# Mutating an antibody Fv against a phage protein

The target is a phage protein, or possibly one domain of it.

Target sequence: MEILNAYSVISRSRLYVGMAGAPMPISLHDIERFLSARPVLIDRDEFDAVIFALDDAWREQWAQEQKKHNTSK

The binder is an antibody Fv, numbered sequentially along each chain.

Starting sequences: VH: QVQLVQSGAEVKKPGASVKVSCKASGYTSNLDVDNWMRQAPGQGLEWMGWILHPIGYTTYADKFQGRVTFTLDTSISTAYMELSRLRSDDTAVYYCARSNVPGGQPFAYWGQGTLVTVSS VL: DVVMTQSPLSLPVTLGQPASISCRSSQSLLFGDDDYLLHWYLQKPGQSPQLLIYLGSNRYSGVPDRFSGSGSGTDFTLKISRVEAEDVGVYYCMQSGYYPYTFGQGTKLEIK

Predicted starting complex, target first:
């Protein structure tokens, strides 16, 4: 199972909240839902850690974009 | 736009090591995965692995496991690829590339390439 | 390793005529419901490769609409509806579904 492809699919079901449409973190439940349809032999601790790292990086970048937008006006 | 600038060409003897740098400038949102590829003269492309910026999680192609190391210096937005115990068949242009993972776009941006020549 | 087989390996084309490049994988590249983990790149003479088509059929930003990708499973095609001089170079398919990621051998497109 290619981890980057898994993150791409999992992130499609991401929830967004608030007037700015802030992205919710990917949860363990989101990962489990993805894996339930795709029986894969992957070290779950390693898989989960990489998914969360990708998600944290993406959401941090989203937050920085919002900060720049608000301060550049 | 995003620009990836690699270090300059190198000439090495067999048995030596080489370390190629790849510096990102511009806005790298969604481009946190650094891939490394190589292309021998007149040949096709070969994937070597990737490193996840900024935590440094790595995946190496089995062929290079034990000889290649990817590292990061996040303070200067630079990734490194070091290949050890060089052989003449390691002569190639080495490329770094960034993938847009949420967008499903592998190798969306490429560095200019770094020629590494290994001569016996 | 997943073997990616391109044909033809050399493709001379008259300006303004269509071109078609085939790519076959040794494993199915379907991921999830309808994502094909097959991508197309162009390497123009003296340049780094550039992304053209991702996930089987999606054009990358800035890629002219004369380029299209199609196919499913193990068989994929890149088409250029009307070849222009700037299209000269080597075309590669690449699969991202299995480690190691692998490229086809390349198809050299030339104006005859």
């Amino acid at each position: 199972m290619e981890i980057l492809n898994a993150y791409s699919v999992i992130s499609r079901s991401r929830l967004y909240v608030g007037m700015a449409g802030a992205p919710m973190p990917i949860s363990l439940h989101d990962i489990e839902r993805f894996l339930s349809a795709r029986p894969v032999l992957i070290d779950r601790d390693e898989f989960d850690a990489v998914i969360f790292a990708l998600d944290d990086a993406w959401r941090e970048q989203w937050a920085q974009e919002q900060k720049k937008h608000n301060t550049s006006k | 736009q995003v620009q990836l600038v690699q270090s300059g060409a190198e000439v090495k003897k067999p048995g030596a090591s080489v370390k190629v740098s790849c510096k990102a400038s511009g806005y790298t949102s969604n481009l946190d995965v650094d891939n490394w590829m190589r292309q021998a003269p007149g040949q096709g492309l070969e994937w070597m692995g990737w490193i996840l910026h900024p935590i440094g999680y790595t995946t190496y192609a089995d062929k290079f496991q034990g000889r290649v190391t990817f590292t990061l210096d996040t303070s200067i937005s630079t990734a490194y690829m070091e290949l050890s115990r060089l052989r003449s068949d390691d002569t190639a242009v080495y490329y770094c590339a960034r993938s847009n993972v949420p967008g499903g776009q592998p190798f969306a941006y490429w560095g200019q390439g770094t020629l590494v020549t290994v001569s016996s | 390793d997943v073997v990616m087989t391109q044909s033809p390996l050399s493709l001379p084309v008259t300006l303004g005529q269509p071109a078609s490049i085939s790519c076959r994988s040794s494993q199915s590249l379907l991921f999830g419901d309808d994502d094909y983990l097959l991508h197309w790149y162009l390497q123009k003479p003296g340049q780094s490769p550039q992304l053209l088509i991702y996930l089987g059929s999606n054009r990358y930003s800035g890629v002219p609409d004369r380029f299209s990708g199609s196919g499913s499973g193990t068989d994929f095609t890149l088409k250029i509806s009307r070849v222009e001089a700037e299209d000269v170079g080597v075309y590669y398919c690449m699969q991202s579904g299995y480690y190691p990621y692998t490229f086809g051998q390349g198809t050299k497109l030339e104006i005859k």

The site is mostly helical. One part runs from target Met1 to Arg12, mixing hydrophobic residues with polar Glu2, Asn5 and Ser8. The other runs from target Glu46 to Gln61 and includes Val50, Ala53, Leu54 and Trp58. At the start, VL mainly faces the first part, while VH spans both.

All effects on binding, like the structures, are computed rather than measured. Each design is compared with the template, the best sequence so far. Binder residues carry a VH or VL label.

## VH Y27N + VH V33I + VL Y101N

Versus the starting template, this design is predicted to bind worse. It removes VH Tyr27, which hydrogen-bonds to target Gln61, and VL Tyr101, which hydrogen-bonds to target Glu2. It also enlarges VH Val33 beside target Leu4. Losing the tyrosines is a plausible cost, but no reliable structure emerges to show the new contacts.

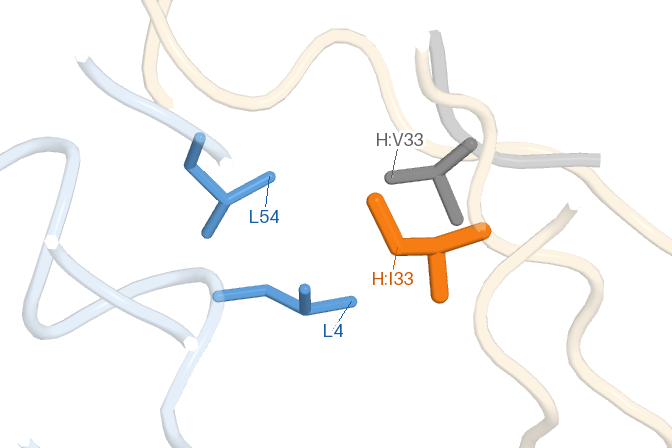
VH V33I beside target Leu4 and Leu54, with the old side chain gray, the new one orange and target residues blue. In every panel, a dashed line is a polar contact in that particular model; a bond that most other predictions lack is treated as absent in the text.

## VL D33E + L37M

This pair has essentially no effect on predicted binding, and the template stays. Neither acid at VL 33 holds a steady target contact. Methionine at VL 37 rests against target Asn5 as leucine does, so the two appear interchangeable.

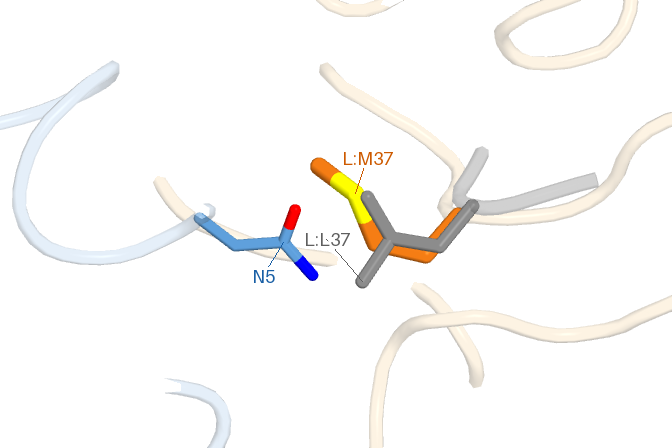
VL L37M beside target Asn5.

## VL F31N + S96Y

The predicted call on this pair is little change, so it is not kept. VL Phe31 lies against target Asn5, Ala6, Val9 and Phe34, whereas asparagine makes a backbone hydrogen bond to target Arg12. VL 96 keeps its backbone bond to target Asn5. VH Trp50 gains contact with target Ile3, and VH Val101 loses its bond to target Ser8. These changes may cancel out.

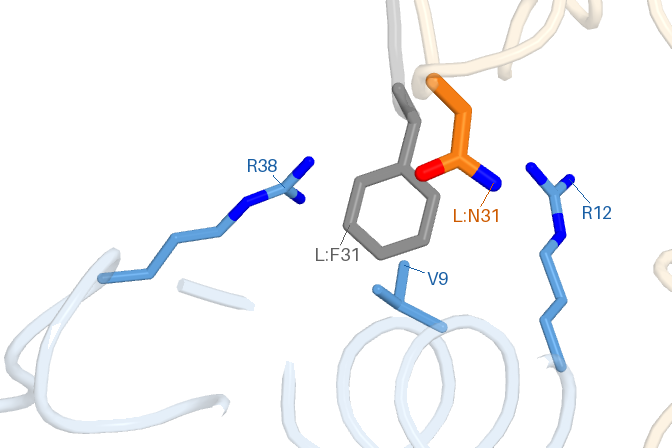
VL F31N with target Val9, Arg12 and Arg38, the old binder laid onto the new pose.

## VL G32D + Y101V

Once these mutations are in, affinity is expected to be lower. Aspartate adds charge where VL Gly32 grazes target Arg38, and valine lacks the ring and hydroxyl that VL Tyr101 presents to target Glu2. The new complex is too uncertain to show which matters more.

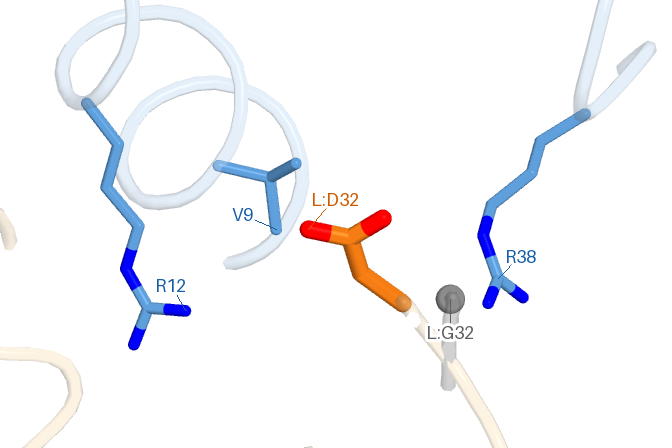
VL G32D near target Val9, Arg12 and Arg38.

## VH N30G + VL G97R + VL Y101P

This combination hurts modelled binding. It removes the side chains of VH Asn30 and VL Tyr101, hydrogen-bond partners of target Trp58 and Glu2 respectively. It also puts a long arginine at VL 97, close to target Glu2 and Asn5. Lost bonds or a distorted CDR-L3 could be responsible, though there is no dependable pose to check.

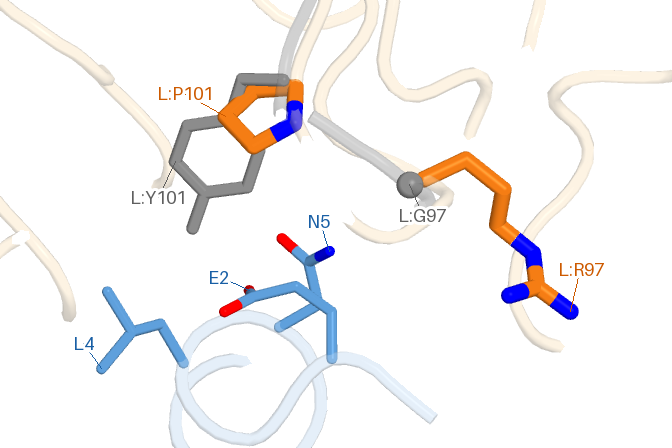
VL Y101P + G97R with target Glu2, Leu4 and Asn5, the variant laid onto the earlier design's pose.

## VH Y27K + VH Y57R + VL D35Y

In predicted binding, this design is a step backward. In the template, VH Tyr27 and VH Tyr57 hydrogen-bond to target Gln61 and Glu46 respectively, and VL Asp35 forms a salt bridge with target Arg12. Arginine could in principle pair with that glutamate, but the mutant cannot be placed with confidence.

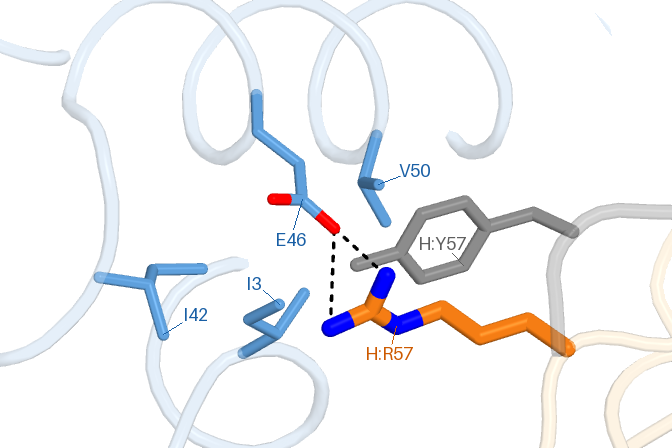
VH Y57R among target Ile3, Ile42, Glu46 and Val50.

## VL F31L + G32I + S96T

Versus the template, this design is predicted to bind better, and it becomes the new template. Leucine at VL 31 keeps target Asn5 and Val9, trades Ala6 and Phe34 for Met1, and adds a backbone hydrogen bond to Arg38. VL Ile32 lies against target Arg12, where glycine offers no side chain. VL Thr96 preserves the backbone bond to target Asn5. A closer CDR-L1 fit is a likely explanation, though no single mutation is isolated.

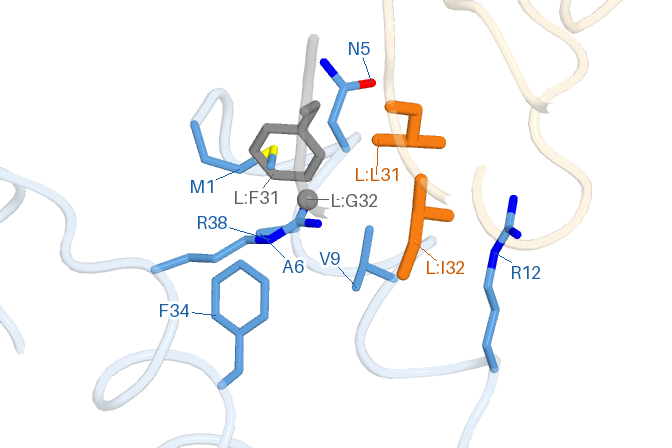
VL F31L + G32I with target Met1, Asn5, Val9, Arg12, Phe34 and Arg38.

## VL G97L + Y99T

This pair improves computed binding and is carried forward. VL Gly97 only brushes target Asn5, while leucine makes a backbone hydrogen bond to it. VL Thr99 stays against target Glu2 but loses the tyrosine's hydrogen bond. VH Trp50, Pro102 and Gln105 gain contacts with target Glu2, Ser8 and Leu4 respectively, suggesting that both chains settle more closely around the target's N-terminus.

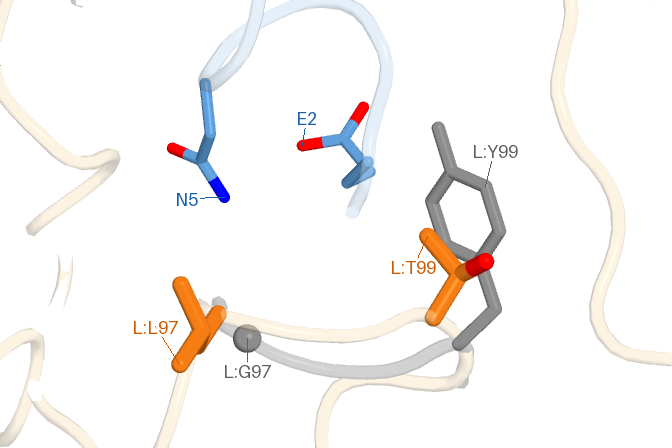
VL G97L + Y99T beside target Glu2 and Asn5.

## VH N30K + I55D

The predicted call here is reduced binding. VH Asn30 now hydrogen-bonds to target Gln61 and Gln64, whereas lysine hardly reaches target Glu60. Aspartate at VH 55 gives up most of isoleucine's contact with target Ala53, a nonpolar spot that probably suits a charge poorly. VH Tyr57 also loses its bond to target Glu46, and VH Val101 comes away from target Leu4 and Tyr7.

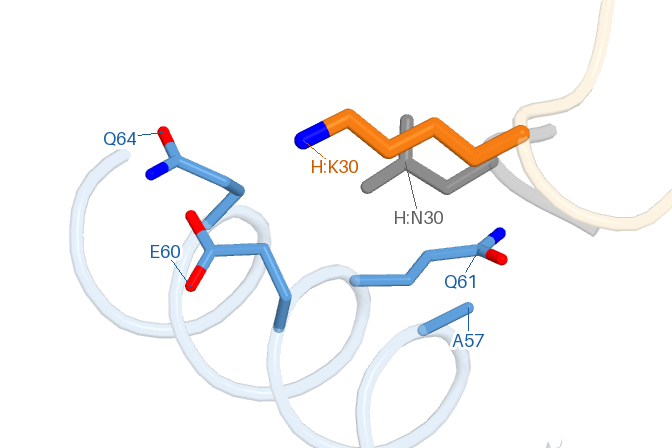
VH N30K near target Ala57, Glu60, Gln61 and Gln64.

## VL I32G + L97G

With both glycines restored, affinity is expected to be lower. VL 32 loses target Val9 and Arg12, and VL 97 loses its backbone bond to target Asn5. VH contacts with target Leu4, Ser8 and Gln61 also go. A new salt bridge from VL Asp34 to target Arg12 apparently cannot compensate, which supports keeping at least one of the larger side chains.

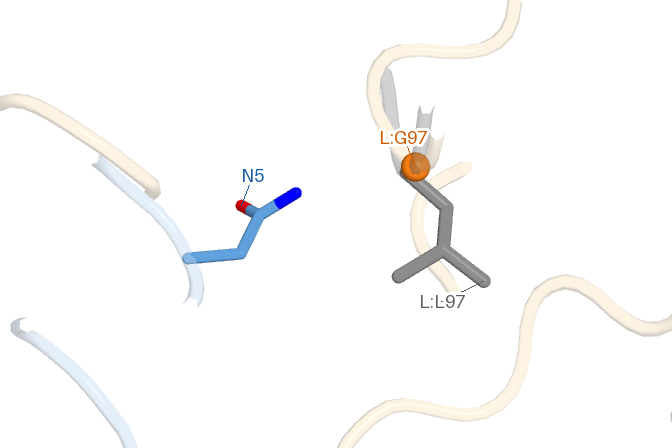
VL L97G beside target Asn5.

## VH P54V

This mutation helps modelled binding and joins the template. VH Pro54 has no lasting target contact, but valine sits against target Ala53 and Ala57, whose small methyl groups leave room for a branched side chain. VH Ile55 gains target Val50 and VH Val101 gains target Leu54, while VH Asn30 loses target Gln61 and VH Leu31 loses target Leu54. The gain belongs to this one mutation, probably through better hydrophobic packing.

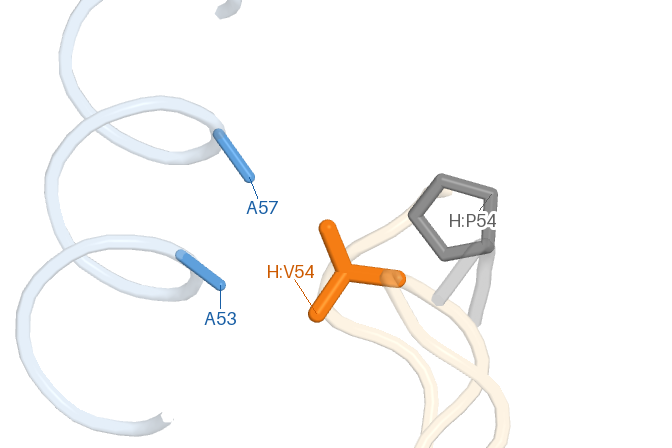
VH P54V beside target Ala53 and Ala57.

## VL D33E

In predicted binding, this is neither a gain nor a loss, so aspartate stays. In the current template VL Asp33 forms a salt bridge with target Arg12, and glutamate does the same. The extra side-chain length seems not to matter.

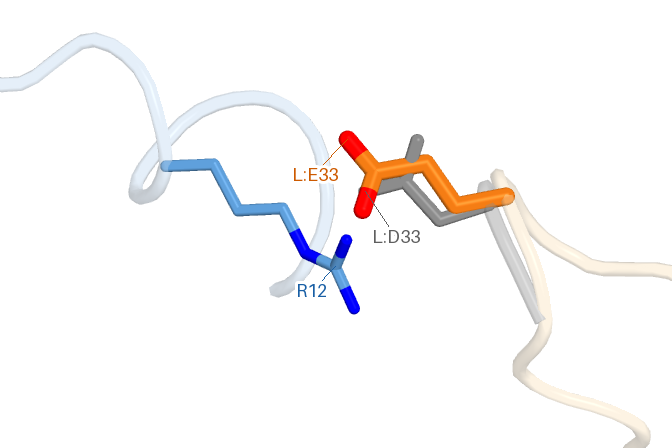
VL D33E beside target Arg12.

## VL L31R + Y101F

Versus the template, this pair is predicted to bind worse. VL Arg31 keeps leucine's packing partners and hydrogen-bonds to target Asn5, but loses the backbone bond to target Arg38 and brings positive charge near target Arg12. VL Phe101 still touches target Glu2 but has no hydroxyl to bond with it. Repulsion, lost bonds or both could explain the drop.

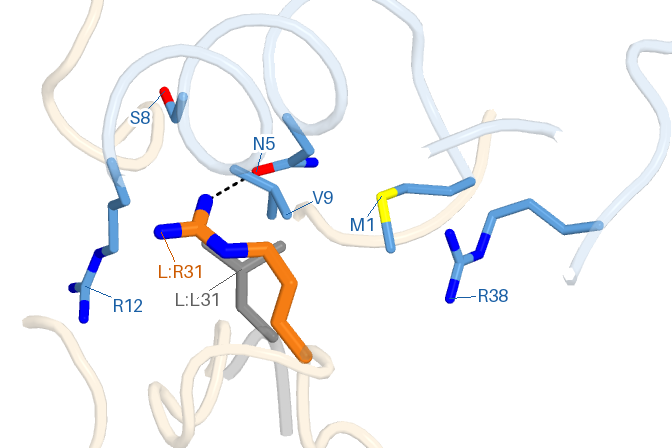
VL L31R among target Met1, Asn5, Ser8, Val9, Arg12 and Arg38.

## VL I32L

This mutation has no appreciable effect on computed binding and is not kept. VL Ile32 touches target Val9 and Arg12, and leucine retains only the arginine contact. Either aliphatic shape appears adequate.

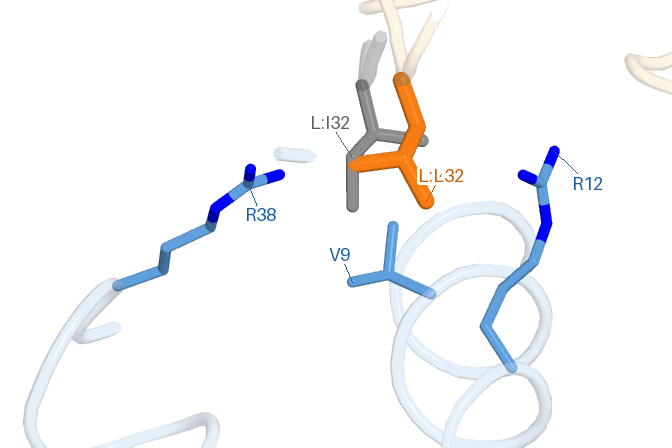
VL I32L near target Val9, Arg12 and Arg38.

## VH W50F + P102Y

The prediction for this pair is reduced binding. VH Trp50 covers target Glu2, Ile3 and Leu4, while the smaller phenylalanine reaches only Leu4. VH Tyr102 makes more contact than proline, hydrogen-bonding to target Tyr7 and Ser11 and touching target Trp58. Losing the broad indole may outweigh these additions, or tyrosine may carry a cost the contacts do not show.

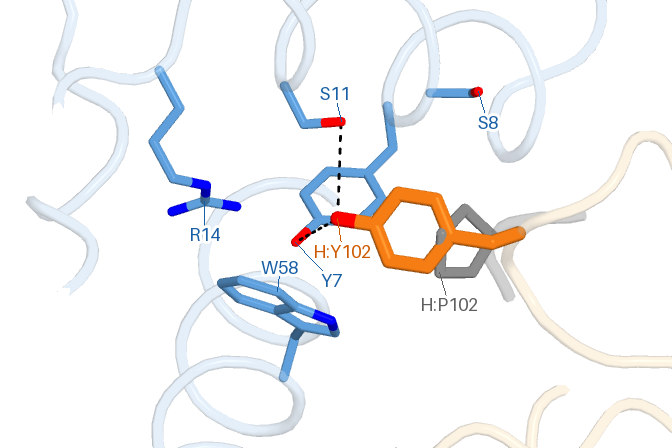
VH P102Y with target Tyr7, Ser8, Ser11, Arg14 and Trp58.

## VH P102S + Q105V

With these mutations in place, affinity is expected to be about unchanged, and the template stays. Serine at VH 102, like proline, only skims the target near Trp58. VH 105 and VH Val101 both lose contact with target Leu4, so these particular contacts seem dispensable here.

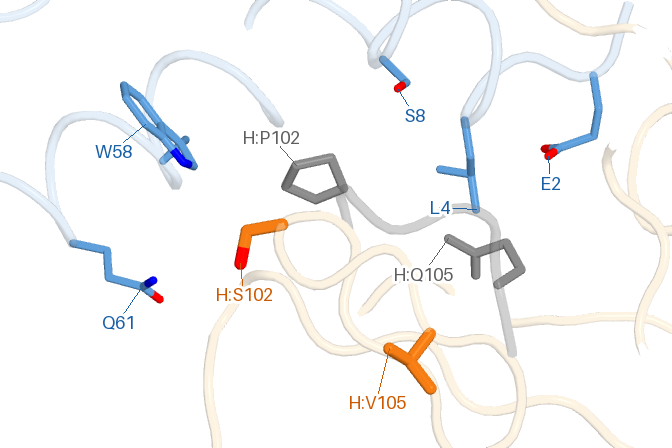
VH P102S + Q105V with target Glu2, Leu4, Ser8, Trp58 and Gln61.

## VH A108S + VL D35E + VL T99S

This set leaves modelled binding much the same and is not adopted. Neither residue at VH 108 engages the target steadily, and VL Glu35 preserves the salt bridge with target Arg12. VL Ser99 makes less contact with target Glu2 than threonine does. VH Gln105 loses target Leu4 and VL Leu31 loses target Asn5, without an evident net cost.

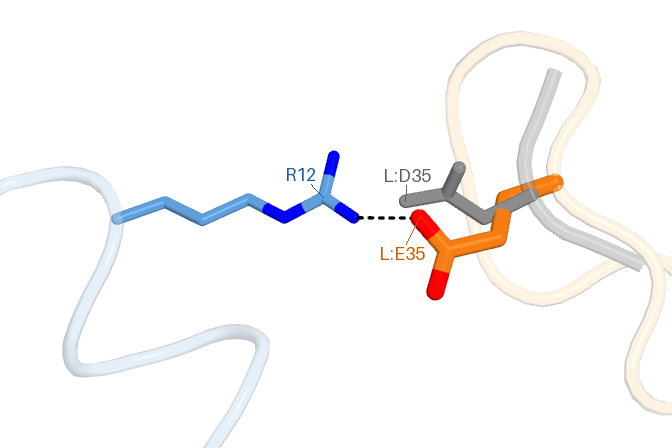
VL D35E beside target Arg12.

## VH Y57D

In predicted binding, this is a large step backward. VH Tyr57 hydrogen-bonds to target Glu46 and lies against both it and Val50. Aspartate keeps the valine contact but replaces the bond with a negative charge next to the glutamate. VH Gln105 also loses target Leu4. Repulsion on top of the lost ring and hydrogen bond probably explains the size of the drop.

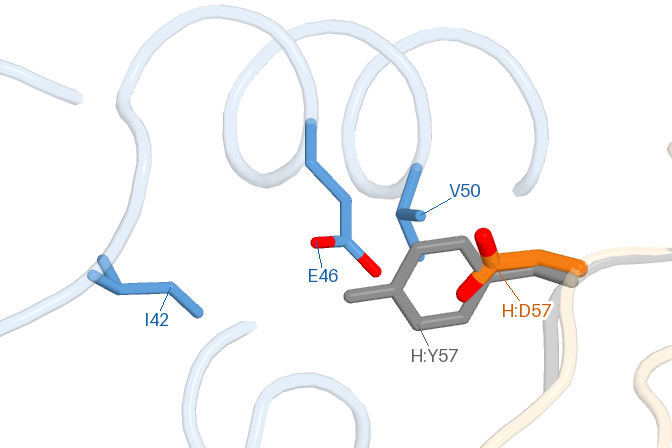
VH Y57D with target Ile42, Glu46 and Val50.

## The final design

The best design carries VH P54V and VL F31L + G32I + S96T + G97L + Y99T. It is predicted to bind far better than the start, and its interface is modelled with confidence.

Final sequences: VH: QVQLVQSGAEVKKPGASVKVSCKASGYTSNLDVDNWMRQAPGQGLEWMGWILHVIGYTTYADKFQGRVTFTLDTSISTAYMELSRLRSDDTAVYYCARSNVPGGQPFAYWGQGTLVTVSS VL: DVVMTQSPLSLPVTLGQPASISCRSSQSLLLIDDDYLLHWYLQKPGQSPQLLIYLGSNRYSGVPDRFSGSGSGTDFTLKISRVEAEDVGVYYCMQTLYTPYTFGQGTKLEIK

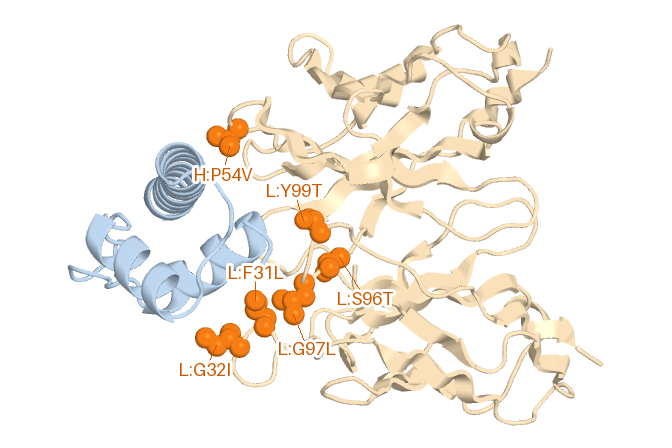
The whole final complex, with the target pale blue, the binder pale orange and side chains that differ from the start as orange spheres.

## What this target wants from a binder

Along target Val50, Ala53, Leu54 and Ala57, the predictions favor aliphatic side chains in CDR-H2: VH Leu52, Val54 and Ile55. Of these, VH Val54 has the most direct support. Beside them, target Glu46 is best served by VH Tyr57, which supplies both a ring and a hydrogen-bond donor.

At the target's N-terminus, they favor VH Trp50 across Glu2, Ile3 and Leu4, and VL Tyr101 bonded to Glu2. Every design replacing that tyrosine is predicted to bind worse, although each also carries other mutations. VL Thr96 and Leu97 hold target Asn5 through backbone bonds. Around target Val9 and Arg12, the favored arrangement is leucine at VL 31, isoleucine or leucine at VL 32, and either acid at VL 33 and 35.

The predictions argue most clearly against an acid at VH 57. With less certainty, since the mutations come in combinations, they also disfavor a charge at VH 55, a positive charge near target Arg12, a smaller ring at VH 50, and glycines at both VL 32 and 97.